# A nanobody against a Bacillota acylphosphatase

Target acylphosphatase: MITLQLNVYGFVQGVGFRFFTQRLADSYGDLTGFVKNEMDGSVTIEVRGPKQSVMKFVEDVKRSPAPSGHVDRVSITEIVDEKSYNGFKVIGY

Starting nanobody: QVQLQESGGGLVQAGGSLRLSCAASGNTSSIHVMGWYRQAPGKEREFVAAIFGNGATVYADSVKGRFTISRDNAKNTVYLQMNSLKPEDTAVYYCASNFREYWGQGTQVTVSS

The site on the target comprises the helical residues Phe19, Phe20, Arg23, Leu24, Asp26, Ser27, Tyr28, Lys56, Asp60 and Arg63, and a loop from Ser64 to Pro67. Numbering is sequential along each chain, not by an antibody scheme. Every structure and outcome here comes from computation, not from an assay.

Each variant is made from the best design so far and compared with it. Replacements are always in the nanobody.

## CDR3 and CDR2

Problem. Phe99Arg and Arg100Asn alter CDR3, where Phe99 rests on the target's Leu24, Asp60 and Pro65, and Arg100 hydrogen-bonds to the target backbone at Arg63 and Ser64. Is this variant predicted to be better, worse or tied?

Solution. Worse, with no reliable placement on the target. Losing either the nonpolar packing or arginine's long reach could be responsible.

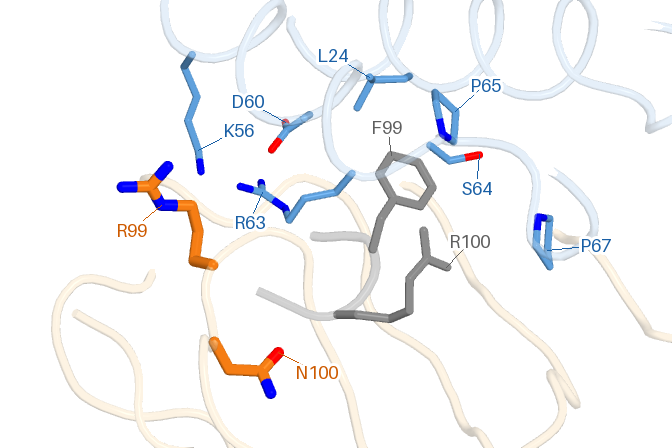
Phe99Arg and Arg100Asn, laid onto the earlier pose near target Leu24, Arg63, Ser64 and Pro65, with old side chains gray, new ones orange and target residues blue. Only one of the repeated predictions is pictured each time, with dashes for its possible hydrogen bonds; the text counts only contacts that most of the models share.

Problem. Asn54Arg replaces a CDR2 residue touching the target's Ser27, and Glu101Asn removes a CDR3 glutamate that forms salt bridges with the target's Lys56 and Arg63. Is tighter binding predicted?

Solution. No, weaker, and the pose is uncertain. Both replacements make the nanobody more positive, which may suit this basic site poorly, but their effects cannot be separated.

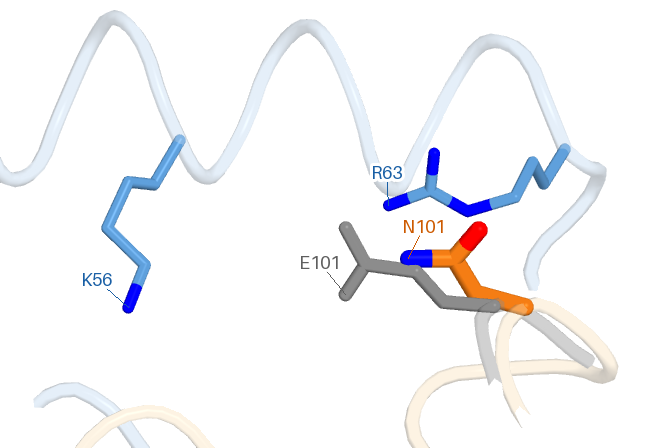
Glu101Asn beside target Lys56 and Arg63.

Problem. Asn98 hydrogen-bonds through its backbone to the target's Arg63, and Arg100 bonds to the target's main chain. With Asn98Val and Arg100Ser, would predicted binding suffer?

Solution. Yes, greatly, and no convincing complex emerges. Serine is probably too short to reproduce arginine's bonds, though valine may also disturb the loop.

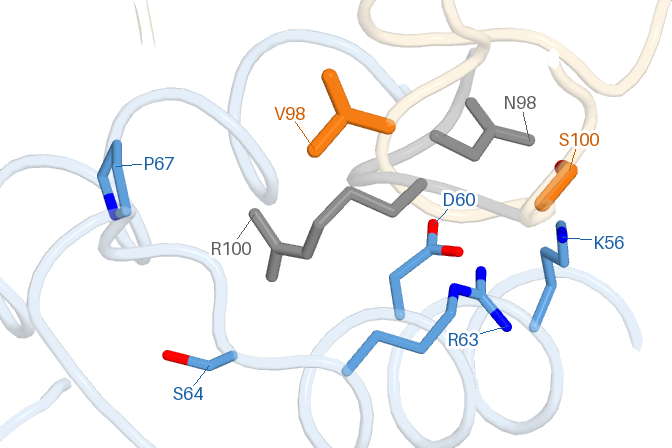
Asn98Val and Arg100Ser, laid onto the earlier pose near target Asp60, Arg63 and Ser64.

Problem. Val58Gly removes a CDR2 side chain that leans on the target's Phe20. Is the target expected to be bound less tightly?

Solution. Yes, much less tightly, with no dependable pose. Glycine offers the ring no side chain, and its flexibility may loosen the nanobody's strand.

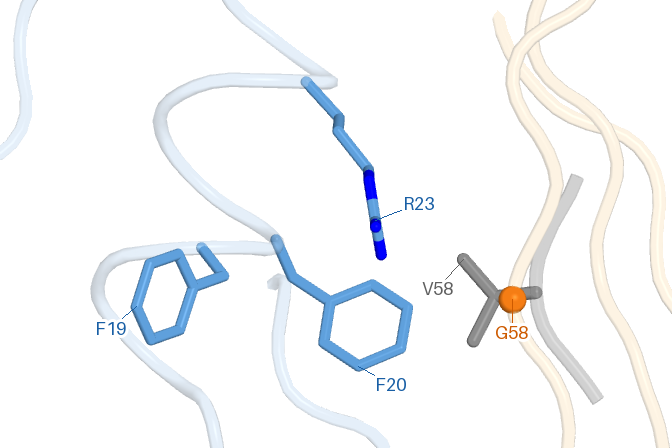
Val58Gly near target Phe19, Phe20 and Arg23.

Problem. Arg100Met alone replaces the arginine bonded to the target backbone at Arg63 and Ser64. What does it do to predicted binding?

Solution. It weakens it sharply, leaving the placement unresolved. Methionine is long but cannot donate side-chain hydrogen bonds, suggesting that arginine's polar tip matters. A loss here could also account for both earlier pairs that replace Arg100.

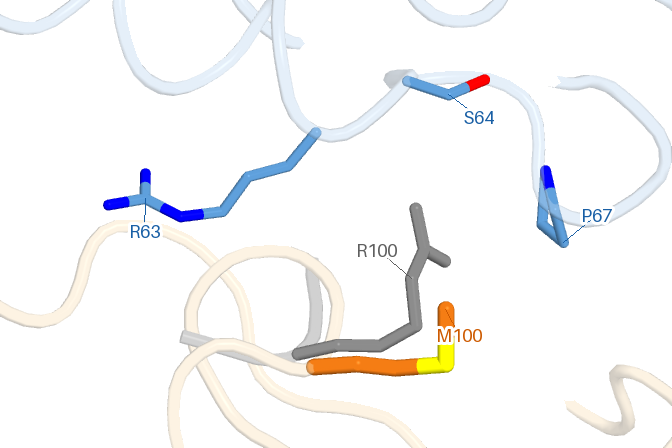
Arg100Met near target Arg63, Ser64 and Pro67.

## Around the target's Leu24 and Ser27

Problem. Phe99Val shrinks the side chain lying against the target's Leu24, Asp60 and Pro65. Is the prediction better, worse or a tie?

Solution. Better, and Val99 is carried forward. It keeps those partners, and adds packing and a backbone hydrogen bond to the target's Arg63. The nanobody's Asn98 loses its bond to that arginine, while framework Phe47 gains contact with the target's Phe20. A compact nonpolar residue may let the loop settle more closely.

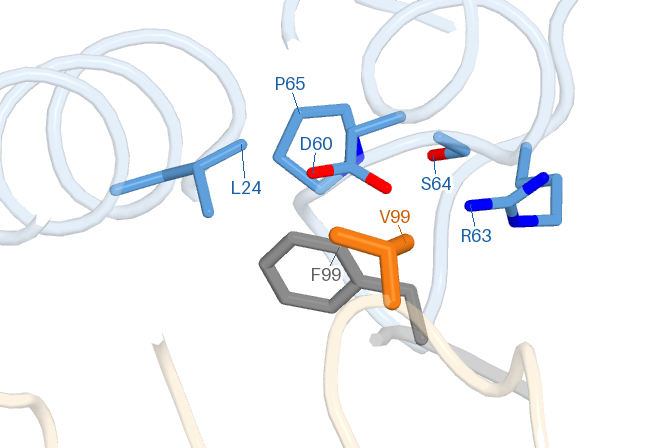
Phe99Val among target Leu24, Asp60, Arg63 and Pro65.

Problem. Phe52Tyr adds a hydroxyl to the CDR2 ring that sits against the target's Phe20, Arg23, Leu24 and Ser27. Does the variant bind more tightly in the model?

Solution. Yes, and Tyr52 is kept. It retains those partners except Phe20. The nanobody also loses a backbone hydrogen bond from His32 to the target's Ser27, and Val99's contact with the target's Pro65. These losses do not explain the gain, although a hydroxyl may suit the partly polar surroundings.

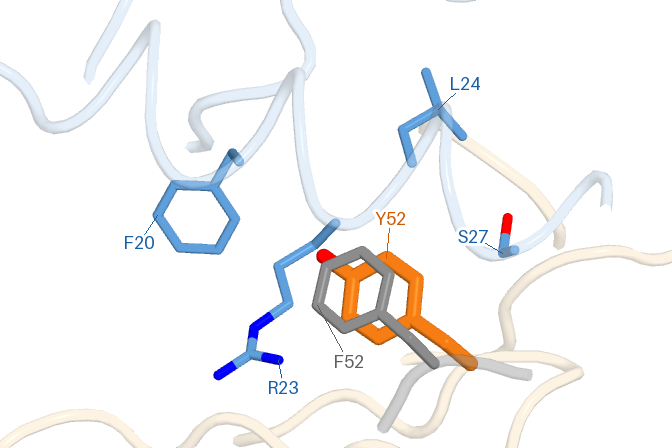
Phe52Tyr beside target Phe20, Arg23, Leu24 and Ser27.

Problem. Asn54Asp puts a charge on a residue that now only grazes the target's Asp26 and Ser27. Would modelled binding suffer?

Solution. No, it holds about steady, and Asn54 stays. The aspartate lies near the like-charged target Asp26, but water may screen the repulsion at this peripheral position.

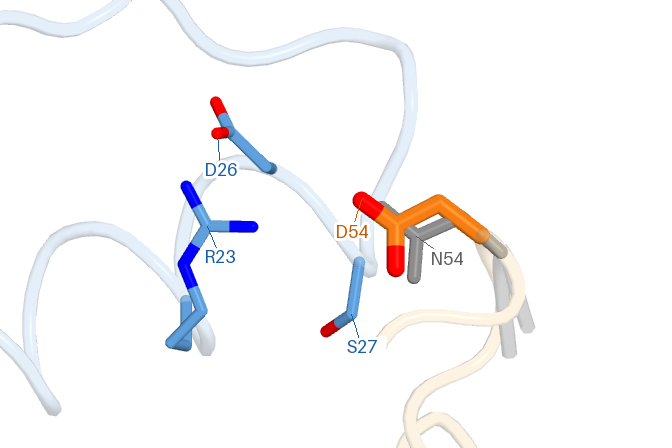
Asn54Asp near target Arg23, Asp26 and Ser27.

Problem. Tyr52Trp enlarges the ring resting on the target's Arg23, Leu24 and Ser27. Is looser binding expected?

Solution. Yes, far looser. The nanobody adopts a different pose, with Trp52 against the target's Phe20, Arg23 and Leu24 and hydrogen-bonded to the backbone of its Pro65. The double ring probably fits the original arrangement badly, and a new bond does not compensate.

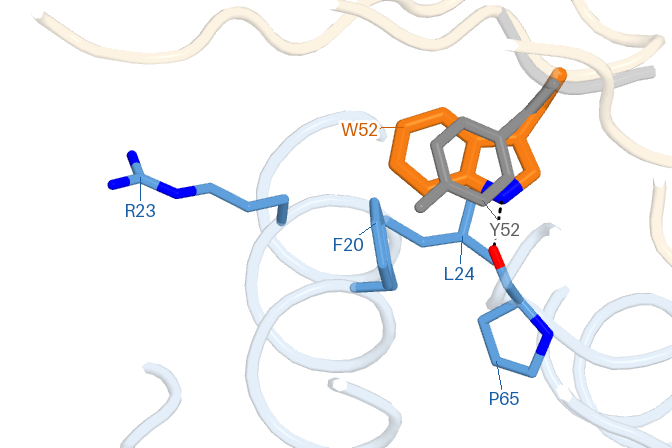
Tyr52Trp near target Phe20, Arg23, Leu24 and Pro65, with the old binder laid onto the new pose.

## The target's Arg63 and its helical phenylalanines

Problem. Glu101Leu replaces a glutamate that lies against the target's Arg63 and forms a salt bridge with it, while also sitting near the target's Asp60. What happens to computed binding?

Solution. It weakens greatly, and no trustworthy pose is found. The salt bridge apparently outweighs any repulsion from that aspartate, and nonpolar bulk is no substitute.

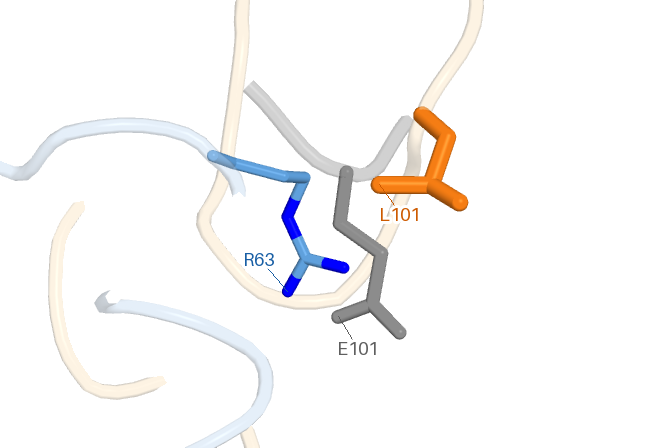
Glu101Leu, laid onto the earlier pose beside target Arg63.

Problem. Val58Ala trims a side chain now touching the target's Phe19 and Phe20. Is the variant predicted to be better, worse or tied?

Solution. Roughly tied, so Val58 remains. Alanine still meets both rings. Set beside the glycine result, this suggests that a single methyl group supplies enough packing or backbone restraint.

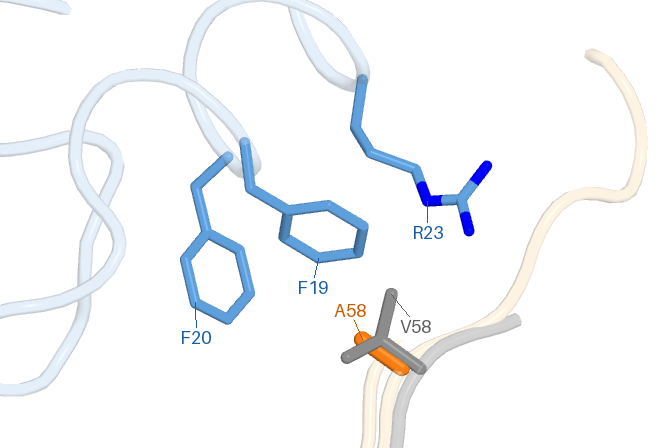
Val58Ala near target Phe19, Phe20 and Arg23.

Problem. Ser30Asp changes a CDR1 residue whose backbone hydrogen-bonds to the target's Lys56, and Glu101Gln neutralizes the partner of the target's Arg63. Does the pair tighten predicted binding?

Solution. No, it is much weaker, without a credible pose. Glutamine keeps glutamate's shape but cannot form a salt bridge. That fits the leucine result, though this variant cannot exclude a cost from Asp30.

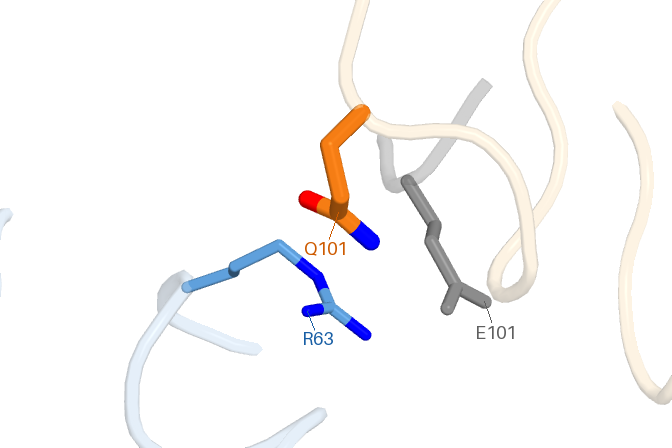
Glu101Gln, laid onto the earlier pose beside target Arg63.

Problem. Val99 packs against the target's Leu24, Asp60 and Arg63, with a backbone bond to the last. If Val99Lys were made, would predicted binding suffer?

Solution. Yes, severely, and the docking becomes uncertain. Lysine might pair with the target's Asp60, but it likely pays more for putting a positive charge between the target's Leu24 and Arg63. The earlier variant containing Arg99 is consistent with this.

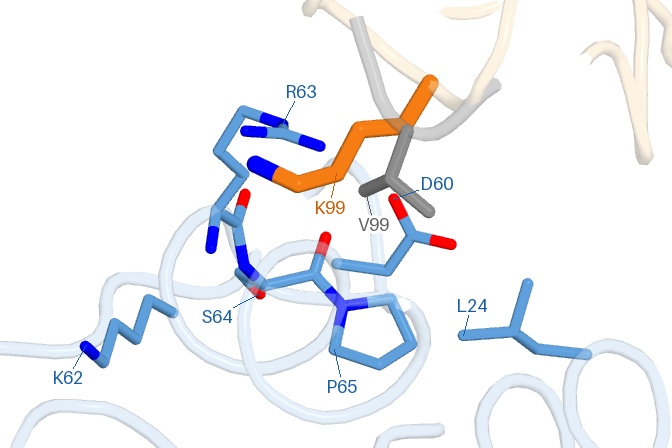
Val99Lys, laid onto the earlier pose among target Leu24, Asp60, Arg63 and Pro65.

## The target's Lys56 and Ser27

Problem. Ser30Asp, at the residue whose backbone bonds to the target's Lys56, is now paired with Gly53Arg, at a CDR2 residue that brushes the target's Ser27. Is the target bound less tightly in the model?

Solution. No, more tightly, and both replacements are carried forward. Asp30 only skims the target's Lys56, and Arg53 only skims its Ser27, so the contacts leave the gain unexplained. Longer-range attraction between aspartate and lysine is possible, but neither replacement can be credited alone.

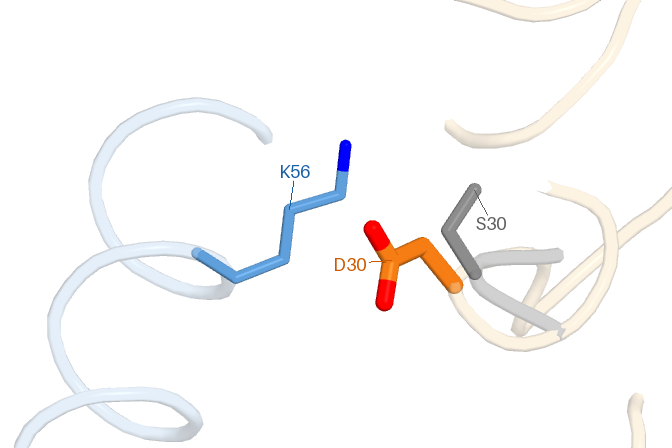
Ser30Asp near target Lys56.

Problem. Tyr52Leu substitutes a branched chain for the ring against the target's Arg23, Leu24 and Ser27. What does it do to expected binding?

Solution. It weakens it greatly, and the model finds no clear pose. Being nonpolar seems insufficient here, and this helix face probably needs a flat ring of the right size.

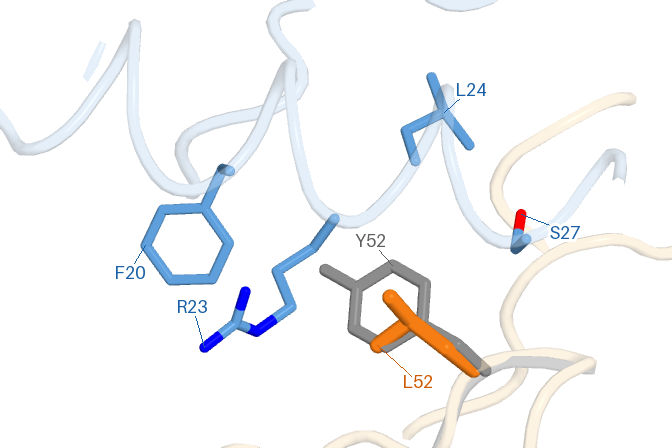
Tyr52Leu, laid onto the earlier pose near target Phe20, Arg23, Leu24 and Ser27.

Problem. Tyr52Trp returns, together with Asn98Glu. Tyr52 rests on the target's Arg23, Leu24 and Ser27, while Asn98 lightly touches the target's Lys56 and Asp60. Is the prediction better, worse or a tie?

Solution. Far worse, again in a different pose. Trp52 meets the target's Phe20, Arg23, Leu24 and Pro65, bonding to that proline's backbone. Glu98 touches the target's Ser64 and makes a main-chain hydrogen bond with its Pro67. Tryptophan alone behaves similarly, so it is the likelier cause.

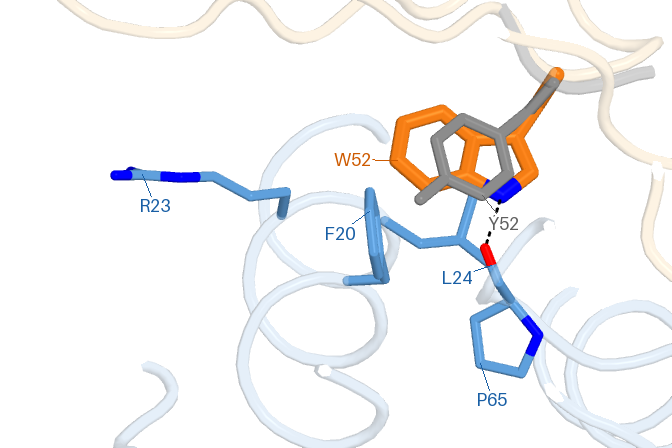
Tyr52Trp near target Phe20, Arg23, Leu24 and Pro65, with the old binder laid onto the new pose.

## The whole interface

The best design overall carries Ser30Asp, Phe52Tyr, Gly53Arg and Phe99Val. It is predicted to bind far better than the starting nanobody, with a confidently modelled interface.

Final nanobody: QVQLQESGGGLVQAGGSLRLSCAASGNTSDIHVMGWYRQAPGKEREFVAAIYRNGATVYADSVKGRFTISRDNAKNTVYLQMNSLKPEDTAVYYCASNVREYWGQGTQVTVSS

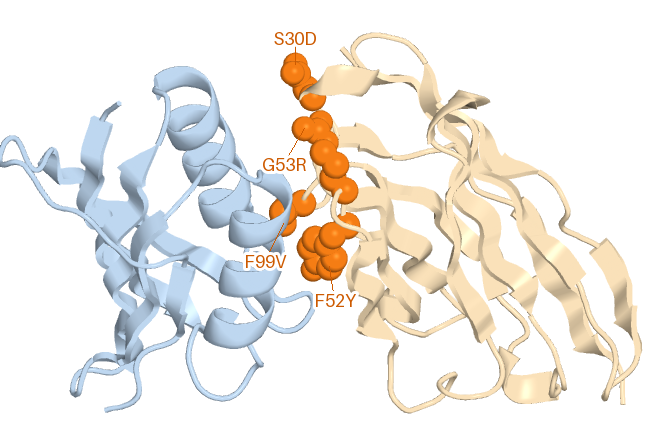
The final complex, with the target pale blue, the binder pale orange and side chains that differ from the start as orange spheres.

In CDR3, the predictions favor a compact nonpolar residue at 99, against the target's Leu24, Asp60, Arg63 and Pro65. They favor arginine at 100, bonding to the target backbone at Arg63 and Ser64, and glutamate at 101, pairing with the target's Lys56 and Arg63.

In CDR2, they favor a single aromatic ring at 52, preferably tyrosine, and a small nonpolar side chain at 58 against the target's Phe19 and Phe20. Position 54 tolerates asparagine or aspartate, while Asp30 and Arg53 are supported only as a pair. The nanobody's His32 touches the target's Tyr28 and Lys56, and its Phe47 touches the target's Phe20 and Pro67, but neither is varied.

The predictions argue against a positive charge at 99, losing arginine's hydrogen bonds at 100, neutralizing 101, tryptophan or leucine at 52, and glycine at 58.